Mutating a minibinder against a bacterial acetyltransferase

The target was a bacterial acetyltransferase: MIRKFKETDLNSIMKLWLETNISAHDFIDEKYWRSNYEKVREMMPKATIYVYEDNSIKGFTGLSGNYIAGIFVEADSQSKGIGKALLDYIKGINEELILHVL

The starting minibinder was: QKLLVARYSKGTDRWTASDEESEETREARRLFALAFGGGPEALSENAAPNIAPDALEDILEDIKKSQ

Here is the predicted structure of the unmutated complex.
């Protein structure tokens, strides 16, 4: 269910990244996200990524060392415990974690 | 309106608020702000990462209890 990212997941991760951001930020022109797609695609493999997979990838989290850079969940799969499951997973395999919140 | 640093320790299984941000953490945050931040303001020094709400609930609850 939760596993480490593979290079073959990159297209799926990028699709989720794009769709999630467009959906979550309806006041931001989707052209912003699309224009940054290639830069983000180059950066994603540089992070340590874990994916939540249930038939397809429904969410992912990216880390740099013990810093949590983000936790993404597919818009249609929100509030189903996927974000919490990703967080619980990385809590189990790291001695310490750092996250920024508002 | 302000950014908090939350730290998790496996030994206590708790999140606590912190005023400290190491240079390594700051660099990682800047490096990945575009990929994991929440919009055009993701490039600013105050950009918050995109964190699924159900993951945030447990973190914020722990911080609230420690205050």
């Amino acid at each position: 269910m939760i596993r480490k990212f593979k290079e073959t997941d990159l297209n799926s991760i990028m699709k989720l990244w794009l769709e999630t951001n467009i959906s979550a930020h309806d006041f931001i022109d989707e052209k912003y996200w699309r224009s940054n797609y290639e830069k983000v695609r180059e950066m994603m493999p540089k992070a340590t990524i874990y994916v939540y997979e249930d038939n397809s990838i429904k969410g992912f989290t990216g880390l740099s060392g013990n810093y949590i850079a983000g936790i993404f969940v597919e818009a249609d799969s929100q509030s189903k415990g996927i974000g919490k499951a990703l967080l619980d997973y990385i809590k189990g395999i790291n001695e310490e974690l750092i996250l920024h919140v508002l | 309106q302000k950014l908090l640093v939350a730290r998790y320790s496996k030994g206590t299984d708790r999140w606590t608020a912190s005023d400290e941000e190491s240079e390594e953490t700051r660099e990682a945050r800047r490096l990945f702000a575009l990929a994991f931040g929440g919009g055009p303001e993701a490039l600013s020094e105050n950009a918050a990462p995109n964190i699924a709400p159900d993951a945030l609930e447990d973190i914020l609850e722990d911080i609230k209890k420690s205050q």

All structures and binding outcomes here were computed, not measured.

The first step put p.Leu4Ala and p.Phe36Asp into the binder, with the starting design as the baseline. Leu4 made a backbone hydrogen bond to the target's Val101, while Phe36 sat in a pocket including Met44, Phe60, Ala69 and Phe72. Swapping in the pair was predicted to leave a weaker binder. Ala4 kept its bond, but Asp36 left the pocket and only grazed the target's Asn21 and Trp33. The likely problem was a small, charged group replacing a ring in hydrophobic surroundings.

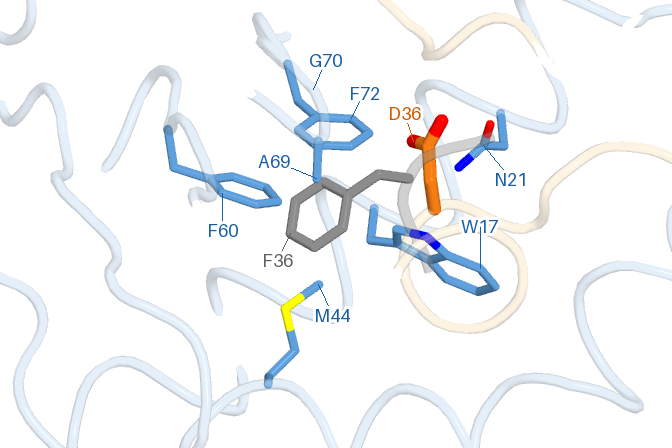
Close-up of p.Phe36Asp with target residues Met44, Phe60, Ala69 and Phe72, the old side chain gray, the new one orange and the target blue. Here and below, any dashes link polar atoms that lie close in one sampled model; a bond that most other predictions lack is treated as absent in the text.

Next came p.Leu3Asn and p.Arg29His. Leu3 lay against the target's His100 and Leu102, and Arg29, in the binder's first helix, against Tyr67 and His100. The mutations left predicted binding about unchanged and were not kept. Asn3 had no stable partner, while His29 retained both of arginine's, suggesting that Leu3 was dispensable and that a flat ring could replace the guanidinium group.

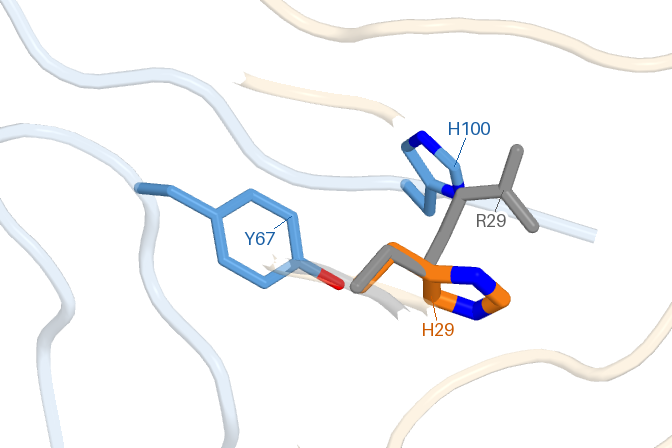
Close-up of p.Arg29His with target residues Tyr67 and His100.

The third step combined p.Tyr8Trp, p.Trp15Phe and p.Glu57Arg. Tyr8, on the binder's strand, touched the target's Lys91 and Leu97; Trp15, in the following loop, touched Leu87, Leu97 and Leu99; Glu57 had no steady contact. In the modelled complex this variant was affinity-enhancing, and it became the baseline. Trp8 additionally reached the target's Glu96, Phe15 exchanged Leu97 for Lys91, and Arg57 stayed uninvolved. The binder's Lys10 gained a salt bridge to the target's Glu95, while its Asp13 lost one to Lys91. The resized rings may have fitted better, but no mutation could take sole credit.

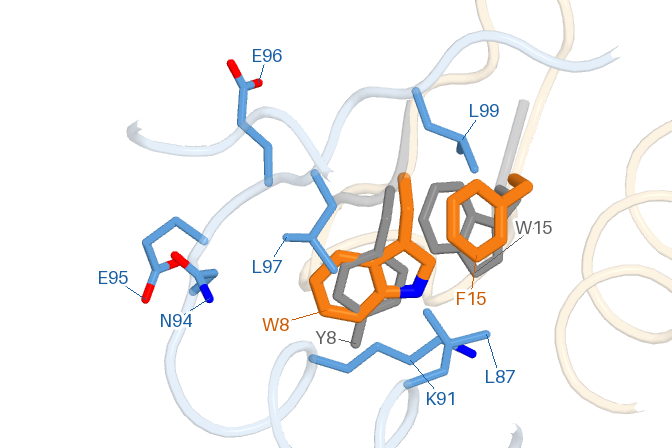
Close-up of p.Tyr8Trp and p.Trp15Phe with target residues Leu87, Lys91, Glu96, Leu97 and Leu99.

The reversion p.Trp8Tyr was then paired with p.Asp58Glu. Trp8 covered the target's Lys91, Glu96 and Leu97, and Asp58, in the binder's second helix, formed a salt bridge with Lys84. Swapping these in gave an about equally good predicted binder, so the baseline stood. Tyr8 gave up Glu96. The longer Glu58 reached the target's Lys91 as well as Lys84, but came near the like-charged Asp88. Either the effects cancelled or both positions were tolerant.

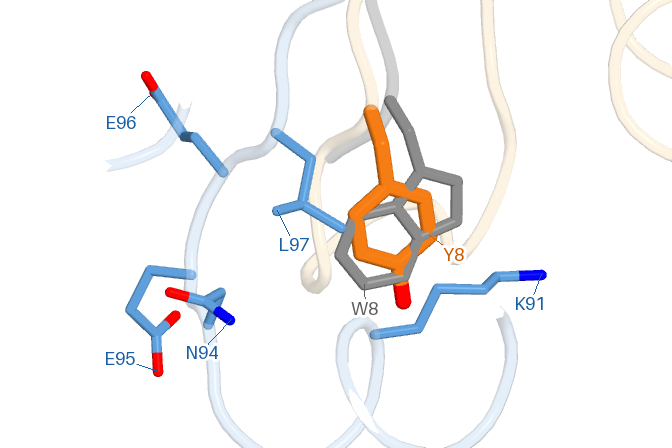
Close-up of p.Trp8Tyr with target residues Lys91, Glu96 and Leu97.

Step five introduced p.Lys10Met and p.Arg29Tyr. Lys10 bonded to the target's Gly92 backbone and to Glu95 through both backbone and charge, and Arg29 rested on Tyr67 and His100. Computed binding was essentially unchanged, and neither was retained. Met10 kept the backbone bond and packing with Glu95, while Tyr29 touched only His100. Neither positive charge seemed essential, perhaps because exposed salt bridges add little in water.

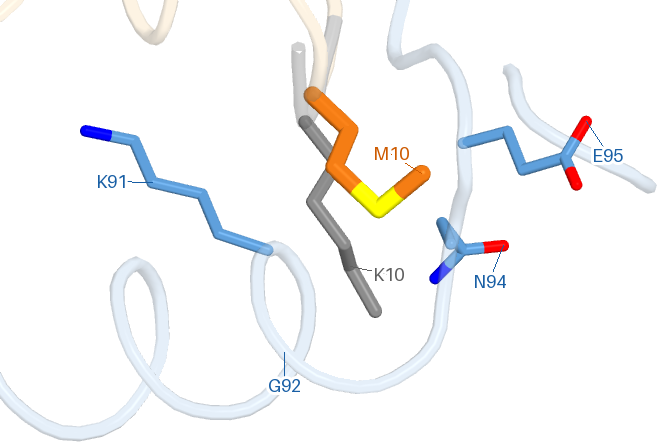
Close-up of p.Lys10Met with target residues Gly92 and Glu95.

The next mutations were p.Glu21Leu and p.Ala55Gln. Glu21 hydrogen-bonded to the target's His100, and Ala55, in the binder's second helix, sat against Gly83 and Leu87. The variant was predicted to be affinity-reducing and was set aside. Leu21 could only pack on His100, and Gln55 traded Leu87 for Lys84, bonding to its backbone. Either the lost bond to histidine or extra bulk between the helices could have been responsible.

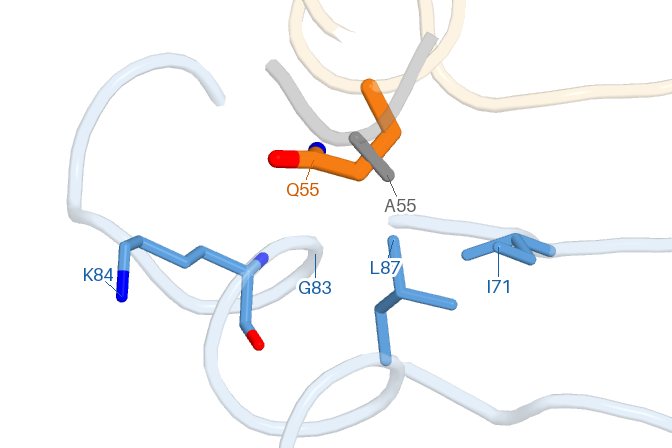
Close-up of p.Ala55Gln with target residues Gly83, Lys84 and Leu87.

Step seven brought p.Asp13Glu, p.Ala55Met and p.Ile59Met. Asp13 only brushed the target's Lys91, Ala55 faced Gly83 and Leu87, and Ile59 lay on Leu87 and Leu99. Swapping in all three left a much weaker predicted binder. Glu13 made a backbone hydrogen bond to Lys91 and Met55 added the target's Ile71, but Met59 lost Leu87. Both larger residues at position 55 had now accompanied losses, hinting that this junction preferred compact side chains.

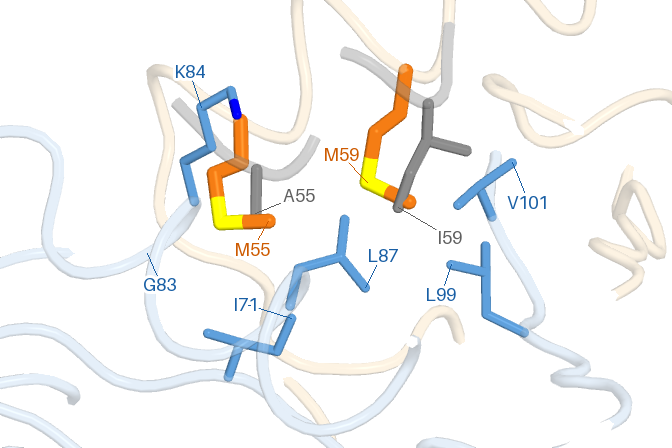
Close-up of p.Ala55Met and p.Ile59Met with target residues Ile71, Gly83, Leu87 and Leu99.

Then came p.Phe15Leu, p.Arg29Thr and p.Leu56Ala. Phe15 contacted the target's Leu87, Lys91 and Leu99, Arg29 spanned Tyr67 and His100, and Leu56 grazed Val101. Together they greatly weakened modelled binding. Leu15 scarcely reached Leu99, Thr29 hydrogen-bonded to His100 but left Tyr67, and Ala56 had no stable contact. Since step five had tolerated position 29 leaving Tyr67, the uncovered hydrophobic patch under Phe15 was the likelier cause, though all three side chains had shrunk.

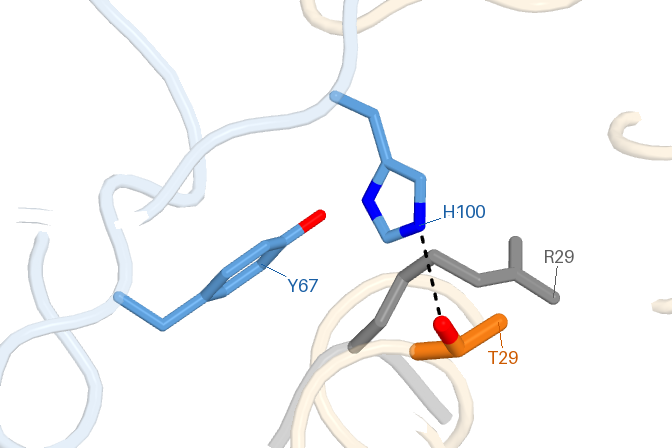
Close-up of p.Arg29Thr with target residues Tyr67 and His100.

Step nine made p.Gly38Ala and p.Ala48Val, both in the loop between the binder's helices. The Gly38 backbone hydrogen-bonded to the target's His25, and Ala48 touched Leu102. The variant was computed to be affinity-enhancing and became the new baseline. Ala38 barely met His25, but Val48 packed across His100, Val101 and Leu102. The binder's Phe36, Pro40 and Pro49 also picked up the target's Ile49, Trp33 and Tyr67, respectively. Valine plausibly filled spare room, and alanine may have stiffened the loop; their effects were not separated.

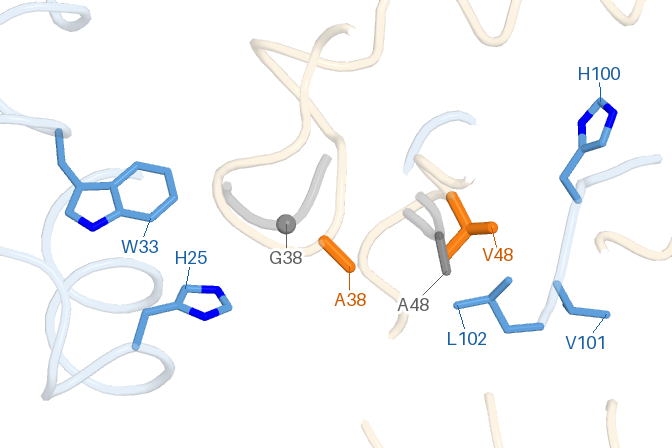
Close-up of p.Ala48Val and p.Gly38Ala with target residues His25, His100, Val101 and Leu102.

On that background came p.Leu4Arg, p.Trp8Tyr and p.Glu20Asp. Leu4 paired through its backbone with the target's Val101, Trp8 touched Lys91, Glu96 and Leu97, and Glu20 had no regular partner. Swapping them in left predicted affinity about level, and the baseline stayed. Arg4 kept the pairing, packed on Val101 and bonded to the target's Leu102 backbone, while Asp20 remained free. Tyr8 again lost Glu96 at no evident cost, suggesting that either ring would serve.

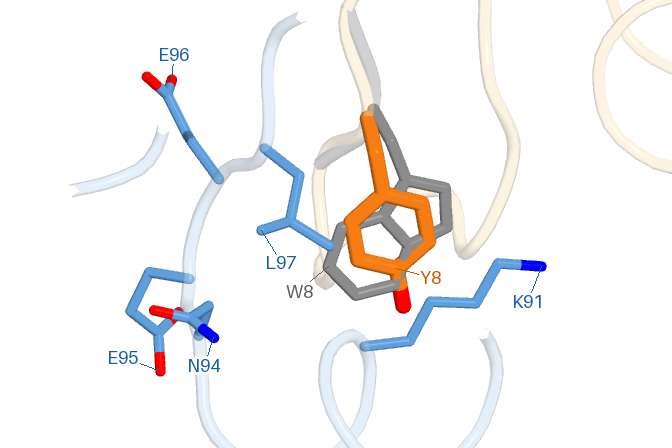
Close-up of p.Trp8Tyr with target residues Lys91, Glu96 and Leu97.

Step eleven tried p.Phe36Tyr and p.Pro40His. Phe36 filled the target's hydrophobic pocket, and Pro40 lay against Ile28, Tyr32 and Trp33. The pair weakened predicted binding. Tyr36 was out of the pocket, merely skimming the target's Trp33, Tyr67 and Ala69, while His40 kept Ile28 and Tyr32 but lost Trp33. As with aspartate, the pocket seemed not to accommodate a polar group, even a single hydroxyl.

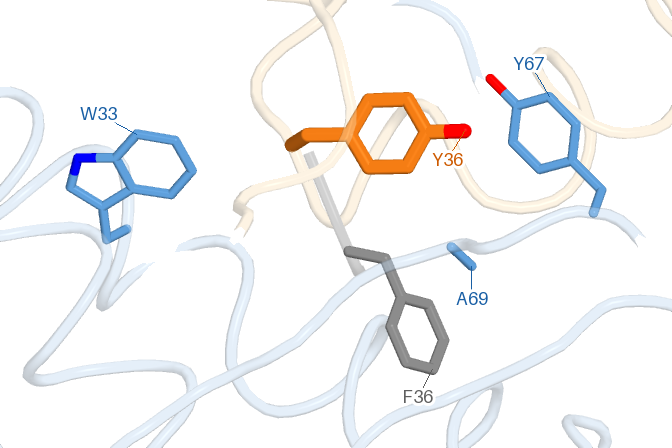
Close-up of p.Phe36Tyr with target residues Trp33, Tyr67 and Ala69, the old binder laid onto the new pose.

The following step combined p.Leu4Ala, p.Val5Ile and p.Ala28Glu. Leu4 held its backbone bond to the target's Val101, Val5 lightly touched Ile98, Leu99 and His100, and Ala28 rested on Tyr67. The variant was affinity-reducing in the prediction. Yet Ala4 kept its bond, Ile5 packed on His100, and Glu28 kept Tyr67 while hydrogen-bonding to the target's Ser64. These contacts did not explain the loss, although alanine's poor strand propensity might have contributed.

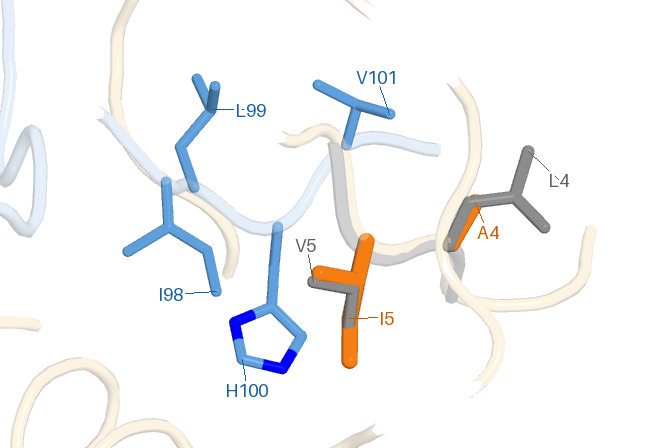
Close-up of p.Leu4Ala and p.Val5Ile with target residues Ile98, Leu99, His100 and Val101.

Step thirteen made p.Lys10Ser, p.Arg29Leu and p.Gly39Phe. Lys10 engaged the target's Gly92 and Glu95, Arg29 lay on Tyr67 and His100, and the Gly39 backbone bonded to His25. Swapping in this set was predicted to leave a far weaker binder. Ser10 kept only backbone bonding and packing with Glu95, and Leu29 only His100, much like the tolerated mutations of step five. That cast suspicion on Phe39, which left His25 for the target's Tyr32 and Trp33 and may have distorted a turn suited to glycine.

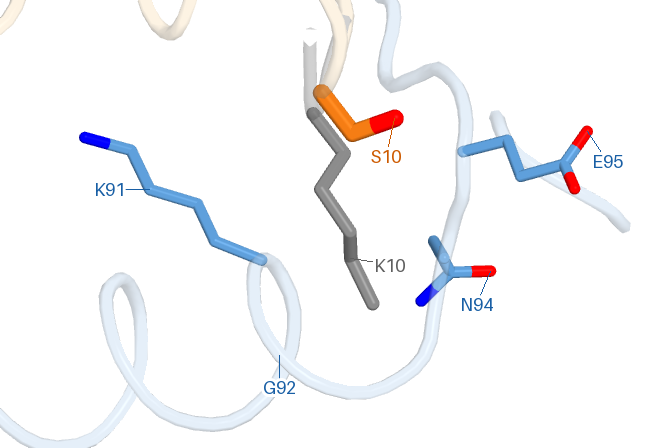
Close-up of p.Lys10Ser with target residues Gly92 and Glu95.

Next were p.Leu34Gln, p.Ala35Pro and p.Asp54Arg. Leu34 packed on the target's Asn36, Lys39, Val40 and Met43, and the Ala35 backbone bonded to Trp17. Asp54 hydrogen-bonded to the backbone of the target's Gly83 and Lys84, at the start of a helix. The mutations weakened computed binding. Gln34 lost its partners, Pro35 kept Trp17 and touched Met43, and Arg54 just grazed the target's Ser79. The binder's Phe36 also lost part of its pocket. Proline may have disturbed that anchor, and arginine would poorly replace a carboxylate at a helix's positive end.

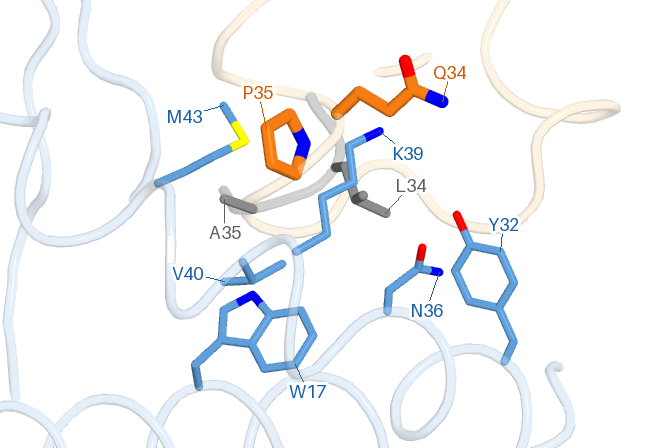
Close-up of p.Ala35Pro and p.Leu34Gln with target residues Trp17, Asn36, Lys39, Val40 and Met43.

Step fifteen introduced p.Gly37Phe and p.Ala38Ser. Gly37 had no steady target contact, and Ala38 only brushed the target's His25. In the modelled complex the variant was affinity-reducing. Phe37 packed on the target's Phe60, Ala69, Gly70 and Phe72, the pocket Phe36 used in the baseline, and Ser38 grazed Trp33. The binder's Leu34 came away from the target's Asn36, Lys39 and Val40. A second ring apparently competed for the same site and shifted the segment.

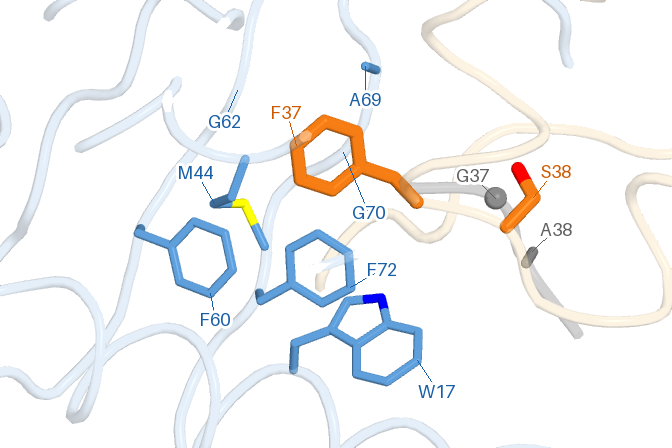
Close-up of p.Gly37Phe and p.Ala38Ser with target residues Phe60, Ala69, Gly70 and Phe72.

Then p.Phe15Tyr was paired with p.Ala28His. Phe15 sat on the target's Leu87 and Leu99, and Ala28 on Tyr67. Swapping in both left a much weaker predicted binder. Tyr15 abandoned the leucines for the target's Lys91, probably because its hydroxyl suited them poorly. His28 kept Tyr67 and bonded to the target's Ser64, but the binder's Arg29 lost Tyr67. As with glutamate earlier, reaching Ser64 brought no visible benefit.

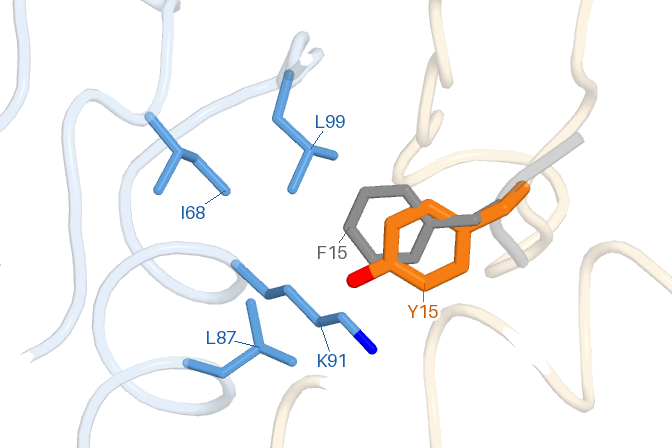
Close-up of p.Phe15Tyr with target residues Leu87, Lys91 and Leu99.

Step seventeen made p.Gln1Arg and p.Pro49Glu. Gln1 touched the target's Leu102, and Pro49 nestled against Tyr67, Ala69 and His100. The pair greatly weakened predicted binding. Arg1 barely reached Leu102, and Glu49 moved to Leu102 and a backbone bond with the target's His25. The binder's Arg29, Phe32 and Phe36 each lost contact as well, suggesting that proline's rigid, nonpolar ring had helped organize the loop and its surroundings.

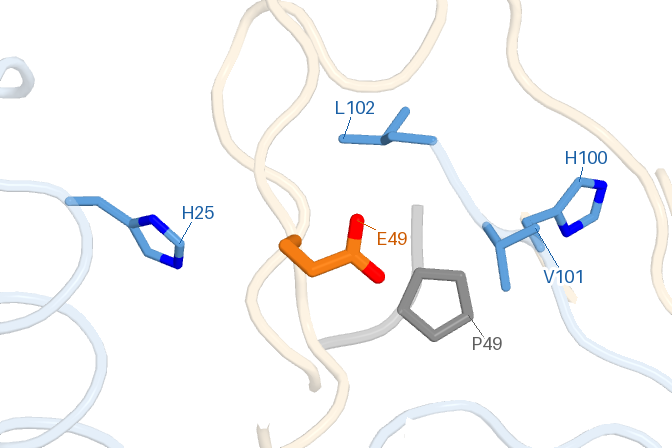
Close-up of p.Pro49Glu with target residues His25, His100, Val101 and Leu102, the old binder laid onto the new pose.

The best design overall was therefore that of step nine, carrying p.Tyr8Trp, p.Trp15Phe, p.Gly38Ala, p.Ala48Val and p.Glu57Arg. It was predicted to bind far better than the start, with a confidently modelled interface.

Its sequence was: QKLLVARWSKGTDRFTASDEESEETREARRLFALAFGAGPEALSENAVPNIAPDALRDILEDIKKSQ

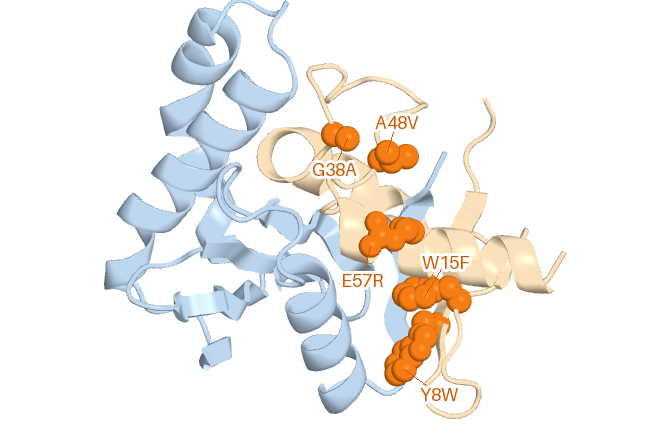
The final complex, with the target pale blue, the binder pale orange and side chains differing from the start as orange spheres.

For this target, the predictions favored backbone pairing from binder positions 4, 6, 8 and 10 to the target's Val101, Leu99, Leu97 and Glu95, and from 50 and 52 to Ile71. They favored phenylalanine at binder position 36, in the pocket by Met44, Phe60 and Phe72, and at 15, over Leu87 and Leu99. Support came from the binder's Leu34 on the target's Val40, Val48 and Pro49 around His100, compact Ala55 and Ile59 against Leu87, and Asp54 capping the helix at Gly83. Binder position 8 accepted tyrosine or tryptophan, 29 accepted arginine, histidine or tyrosine, and 10 did not need its charge.

Although mutations always came in groups, the predictions argued against polar groups at binder positions 15, 34, 36 and 49, bulk at 28 and 55, and large rings replacing Gly37 or Gly39. They favored snug hydrophobic packing and an undisturbed loop over extra hydrogen bonds at the rim.